# A nanobody against a Chromatiaceae HPt domain-containing protein

Target sequence: MTYFDNEVLDELVEILGEEDLCAITASFVDQLGNQLAELTAHSANAELTEISRIAHSLKGGAGNLGAVALSDVAAAVERHSRAGDSGLTATAMAKLPEVVQQTIAELRQRGYLPTH

Starting nanobody, numbered sequentially along its chain: EVQLVESGGGLVQAGGSLRLSCAASGFTFRLWDLDWYRQAPGKQRVVVASIDSDGDIDYSNSVKGRFTISRDNAKNTVYLQMNSLKPEDTAVYYCAARFYLPFFGIRVEYWGQGTQVTVSS

This is the structural model for those sequences.
């Protein structure tokens, strides 16, 4: 599975430099943790409108960084929640923990996240 | 080093045509949104045509139907075909490139030096 568009990441490094890219990715990863917690809470309460709002934001942030696998899953969550399909929404949301974990691991492997 | 170099400007009779080119280097062209702006004497610089990285196009009302923007990602070049030129199209034409990360609030813009277009009556 391809998690990143390498041309997007290479462009970001060229435009921003590695230090600024690391700051952006650290902020993004912090946001991911919060967004996953919110999605879990709203899924437990069947709040599809709130799920759609969060998924839209997740899709946009992932897209900006070239995190294509994450952006695709977020797009599916957004699409199904907007359609009112709670079953397909849950199916798409079930993919998020692994895709988020692998997206973060790839950023760390590439040196684009600060070390602990 | 980022460069945007406009060419193809000049003097032309009303009703004539010109084709502007903007050759780009120093960035990954396919990922950037491209614009043509113009600045008439004593006026503010205004956008006349835009083409985003997905190929979506927008024109100002004053040029719609007469101007055509296009991009060639293989040649890192954006074009402006200007037909049915009028004296009011007289301006310096600028190429611009934009890379915008709305979810992080980051915007980077590069500008060319401009090319003069003069349309005589």

Every structure and binding effect described here is a computational prediction, not a measurement.

## Side chains of CDR1 and CDR3

Changing the binder's tryptophan 32 to tyrosine leaves its predicted hold on the target tighter. Both side chains hydrogen-bond from CDR1 to target Glu11, but tryptophan leans on target Ile15, whereas tyrosine rests against Glu11 itself. The smaller ring and its hydroxyl may suit that glutamate better. This candidate becomes the reference, the best design so far, on which further substitutions are made.

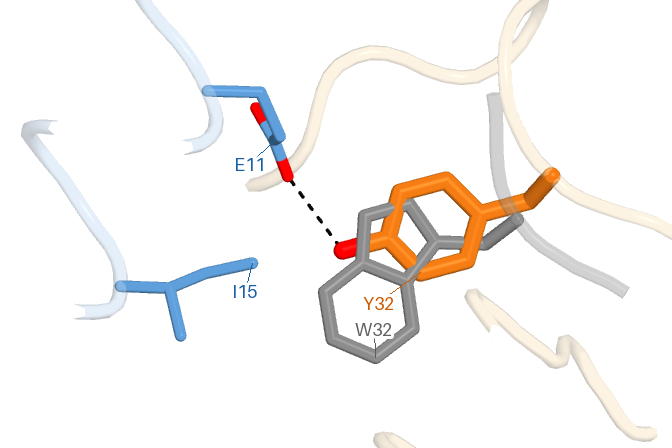
Tryptophan 32 to tyrosine, with the old side chain gray, the new one orange, and target Glu11 and Ile15 blue. Dashes in these pictures mark polar contacts in a single prediction; only those that persist from model to model count as bonds in the text.

Leucine 101 to tyrosine, in CDR3, is flagged for a large predicted loss of affinity. Leucine lies against target Leu12 and Asn64, while the tyrosine candidate cannot be placed reliably. A long, rigid ring may fit poorly here.

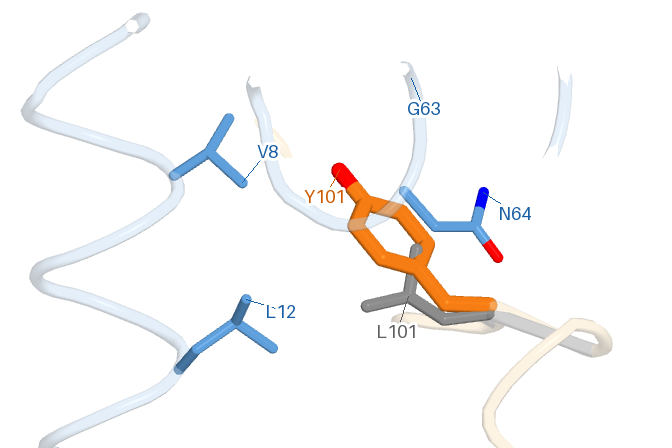
Leucine 101 to tyrosine, near target Val8, Leu12, Gly63 and Asn64.

Leucine 31 to tryptophan, applied to CDR1, is expected to yield a much looser binder. Leucine nestles against Val8 and Glu11 on a target helix. With tryptophan, no dependable binding arrangement emerges, perhaps because the double ring is too bulky.

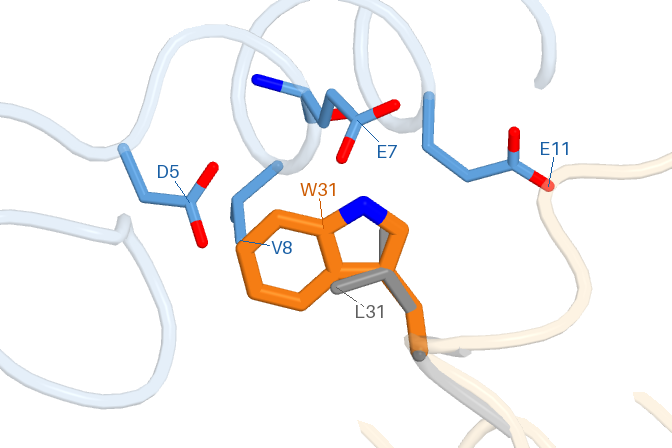
Leucine 31 to tryptophan, overlaid on the earlier pose, with target Asp5, Glu7, Val8 and Glu11.

For proline 102 to methionine, in CDR3, computed binding moves in no clear direction. Proline only grazes target Asn64. Methionine, which has the backbone NH that proline lacks, makes a backbone hydrogen bond to that residue. The added bond brings no evident advantage, so proline stays.

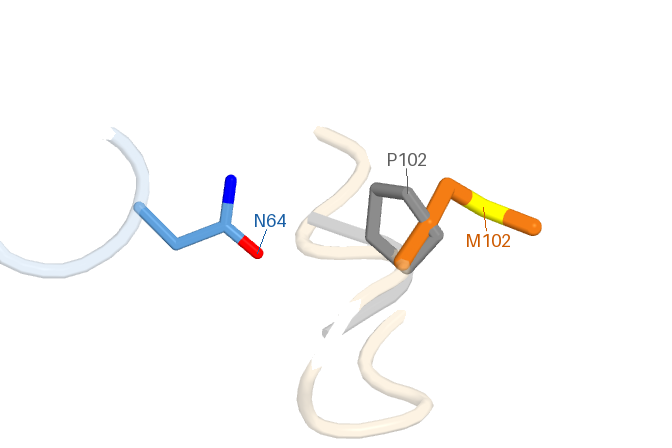
Proline 102 to methionine, beside target Asn64.

## CDR1 around target Glu11

With tyrosine 32 to leucine, predicted binding deteriorates sharply relative to the reference. Leucine cannot supply tyrosine's hydrogen bond to target Glu11 and makes no lasting contact. Binder Phe27 and Thr28 gain packing on the target without compensating. Position 32 seems to need a ring that can hydrogen-bond, as tryptophan and tyrosine both can.

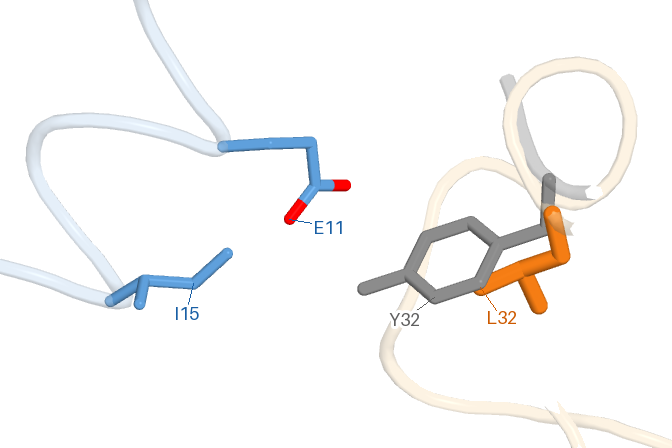
Tyrosine 32 to leucine, near target Glu11 and Ile15.

Against this target, phenylalanine 27 to glutamine makes for a much worse predicted binder. Phenylalanine merely brushes target Glu11, yet the glutamine candidate has no convincing placement. Direct contacts do not explain this, though the ring may support the shape of CDR1.

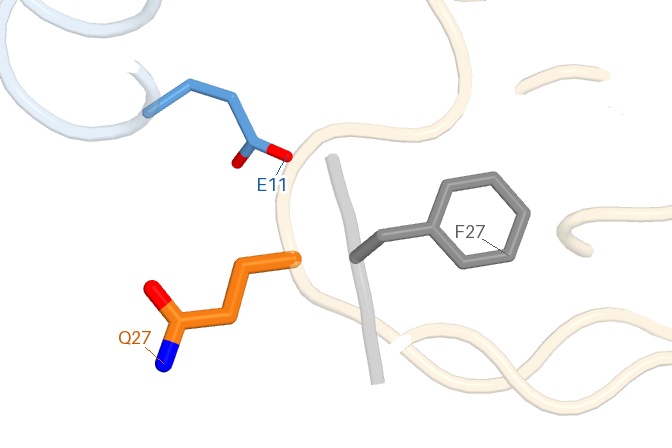
Phenylalanine 27 to glutamine, overlaid on the earlier pose, with target Glu11.

Leucine 31 to phenylalanine leaves the modelled hold far looser. Leucine's fit against target Val8 and Glu11 gives way to an uncertain complex. Since phenylalanine is also hydrophobic, shape probably matters here more than greasiness alone.

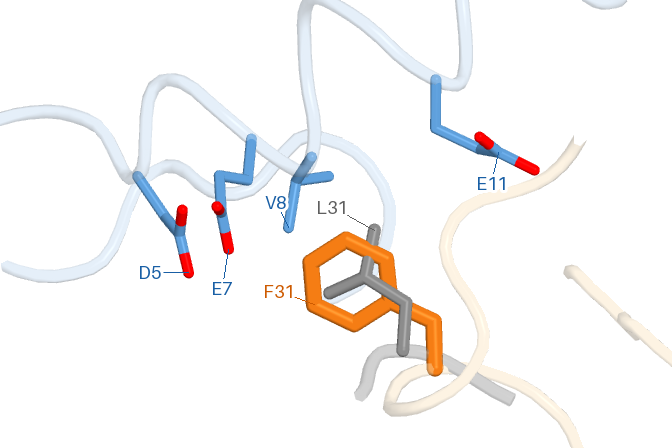
Leucine 31 to phenylalanine, near target Asp5, Glu7, Val8 and Glu11.

## CDR2 and the CDR3 loop

Aspartate 54 to glutamate, in CDR2, registers as roughly neutral for predicted affinity. Neither acidic side chain engages the target steadily, so the extra length has little to act on. Binder Phe104 picks up a contact with target Gly61, but the reference stands.

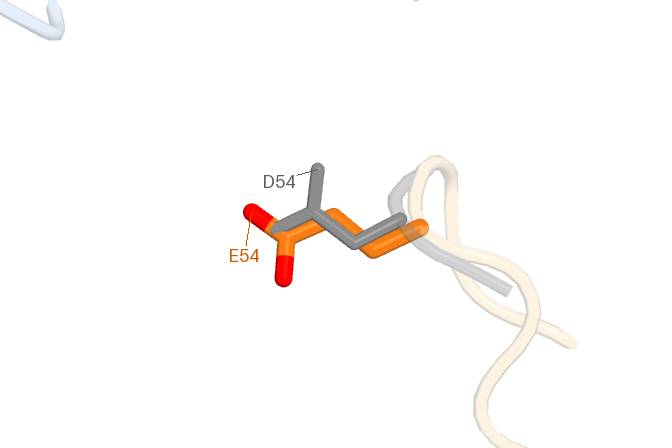
Aspartate 54 to glutamate, with no target residue close enough to draw.

Phenylalanine 104 to leucine, applied to CDR3, yields a tighter predicted binder. Phenylalanine sits against target Ile24, Phe28, Asn64 and Leu65, and leucine keeps all of these except Phe28. A smaller aliphatic side chain may settle more comfortably into this largely hydrophobic patch, even though it touches less. This candidate, carrying Tyr32 and Leu104, becomes the reference.

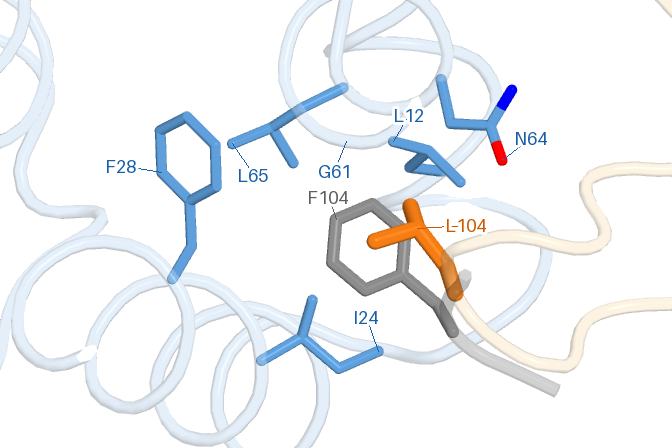
Phenylalanine 104 to leucine, among target Leu12, Ile24, Phe28, Gly61, Asn64 and Leu65.

Leucine 101 to tyrosine, tried on this new reference, sends computed binding steeply downward. Leucine now rests on target Asn64 alone, and tyrosine again leaves the binder without a credible position. Shrinking binder residue 104 apparently does nothing to accommodate the ring.

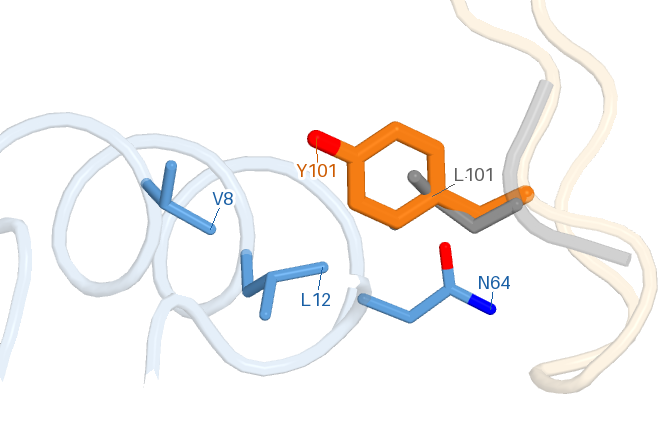
Leucine 101 to tyrosine, near target Val8, Leu12 and Asn64.

With leucine 101 to histidine, predicted binding deteriorates greatly. Histidine scarcely reaches target Asn64, leucine's packing partner. Although binder Phe99 gains contact with target Leu12, binder Phe103 loses its packing on target Gly60 and Gly61 and its backbone hydrogen bond to Asn64. Leu101 may therefore help hold the neighbouring stretch of loop in place.

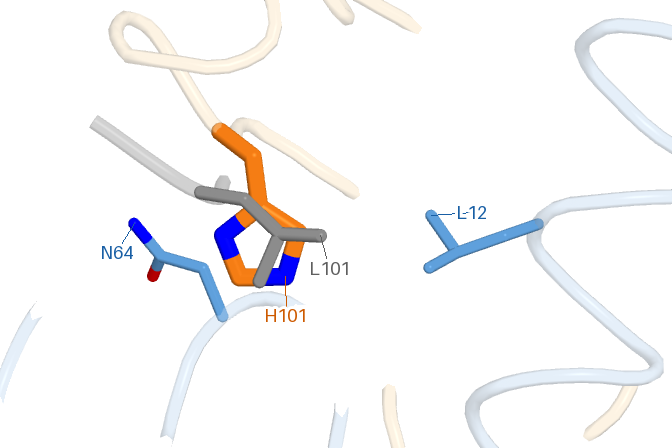
Leucine 101 to histidine, beside target Leu12 and Asn64.

Phenylalanine 99 to asparagine is expected to make for a far worse binder. The CDR3 ring covers target Glu11 and Ile15, whereas the short, polar asparagine hardly meets either. The likely cost is the loss of a broad nonpolar face against the helix.

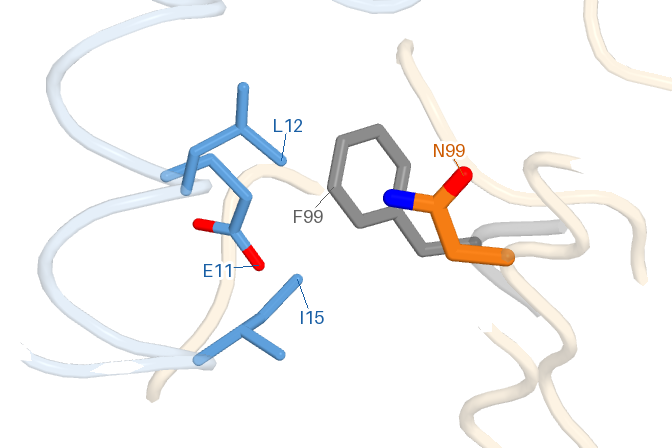
Phenylalanine 99 to asparagine, near target Glu11, Leu12 and Ile15.

## CDR1 and the base of CDR3

Leucine 31 to tyrosine leaves the predicted hold much looser than that of the reference. The binder shifts: residue 31 leaves target Val8, lies against Glu11, Glu14 and Ile15, and hydrogen-bonds to Glu14. Binder Thr28, Tyr32 and Phe103 find new contacts, but Thr28 loses its packing on target Glu7 and its hydrogen bonds to Glu11. As with tryptophan and phenylalanine, the ring seems not to fit leucine's place.

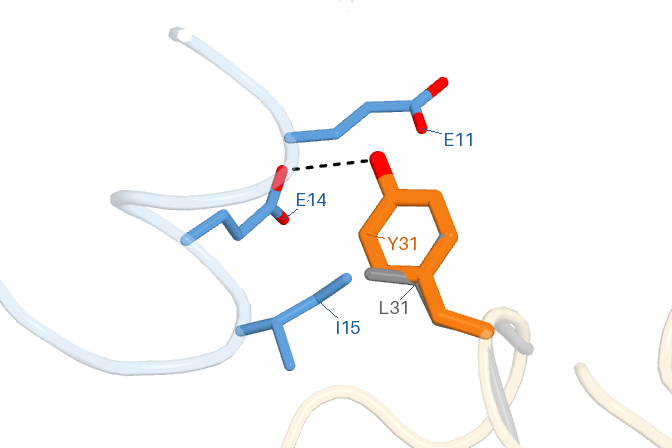
Leucine 31 to tyrosine, with the old binder overlaid on the new pose, near target Glu11, Glu14 and Ile15.

Arginine 98 to lysine signals little change in predicted affinity. The substitution preserves the positive charge at the base of CDR3, and neither residue keeps in contact with the target. Arginine is retained.

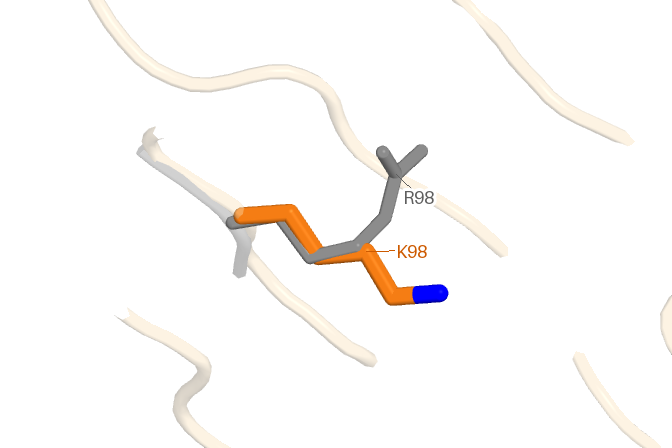
Arginine 98 to lysine, with no target residue near enough to show.

Threonine 28 to lysine, applied to CDR1, yields a binder predicted to be about equivalent to the reference. The side-chain hydrogen bond to target Glu11 disappears, while the backbone one survives. Packing moves from target Glu7 to Asp10 and Glu11, where a positive charge may offset the loss. Binder Leu31 also replaces Arg30 in packing against target Glu7. Threonine stays.

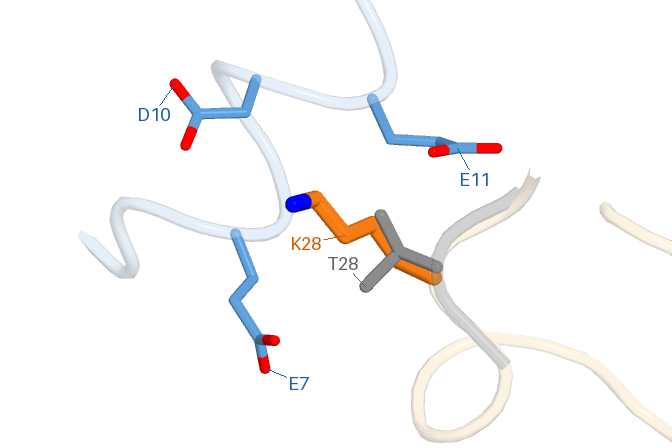
Threonine 28 to lysine, near target Glu7, Asp10 and Glu11.

For threonine 28 to valine, computed binding heads sharply downward. Valine touches target Glu7 and Glu11 and keeps the backbone hydrogen bond, but lacks the hydroxyl that bonds to Glu11. Lysine gives up that side-chain bond too, so the trouble may be a wholly nonpolar group sitting among acidic residues.

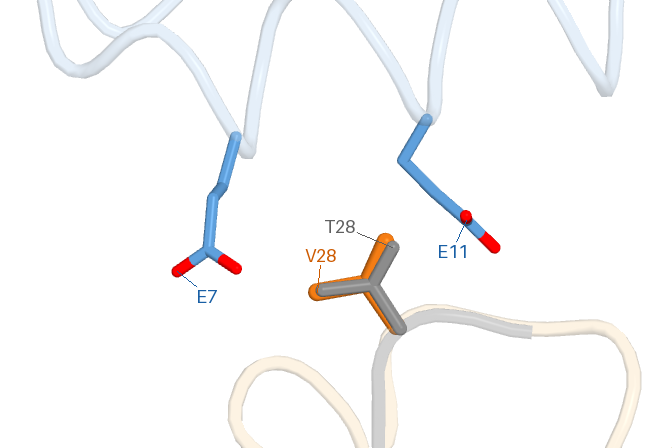
Threonine 28 to valine, beside target Glu7 and Glu11.

## The interface as a whole

The best design combines tryptophan 32 to tyrosine with phenylalanine 104 to leucine. It is predicted to bind far better than the starting nanobody, with moderate confidence in the modelled interface.

Final sequence: EVQLVESGGGLVQAGGSLRLSCAASGFTFRLYDLDWYRQAPGKQRVVVASIDSDGDIDYSNSVKGRFTISRDNAKNTVYLQMNSLKPEDTAVYYCAARFYLPFLGIRVEYWGQGTQVTVSS

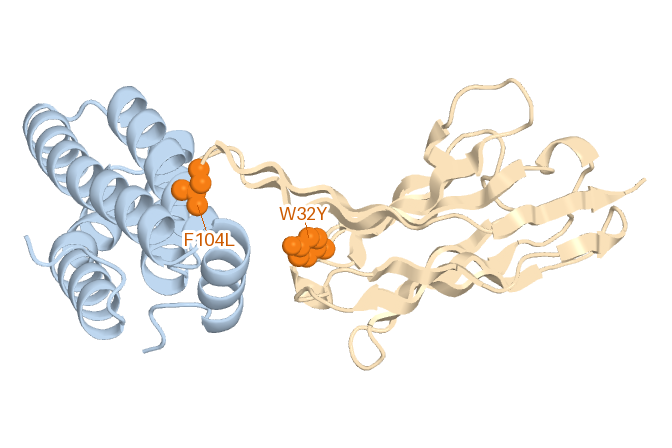
The final complex, with the target pale blue, the binder pale orange, and binder Tyr32 and Leu104 as orange spheres.

Along the target's acidic helix, the predictions favor polar partners in CDR1: a hydrogen-bonding ring at 32, preferably tyrosine, and threonine or lysine at 28, all facing target Glu11. Binder Arg30, never varied, forms salt bridges with target Asp5 and Glu7. Beside these, the predictions favor leucine at 31 and phenylalanine at 27.

In CDR3, they favor hydrophobic side chains of particular shapes: phenylalanine at 99 over target Glu11 and Ile15, leucine at 101 against target Asn64, and leucine at 104 by target Ile24 and Leu65. Binder Phe103 lies over the target's Gly60 and Gly61, while binder Ile106 and Val108 meet target Leu16 and Ile15 respectively, though alternatives at these positions are untested.

The predictions argue against rings at binder positions 31 and 101, polar amides at 27 and 99, and purely aliphatic side chains at 28 and 32. The substitutions tried at 54, 98 and 102 offer no clear predicted gain.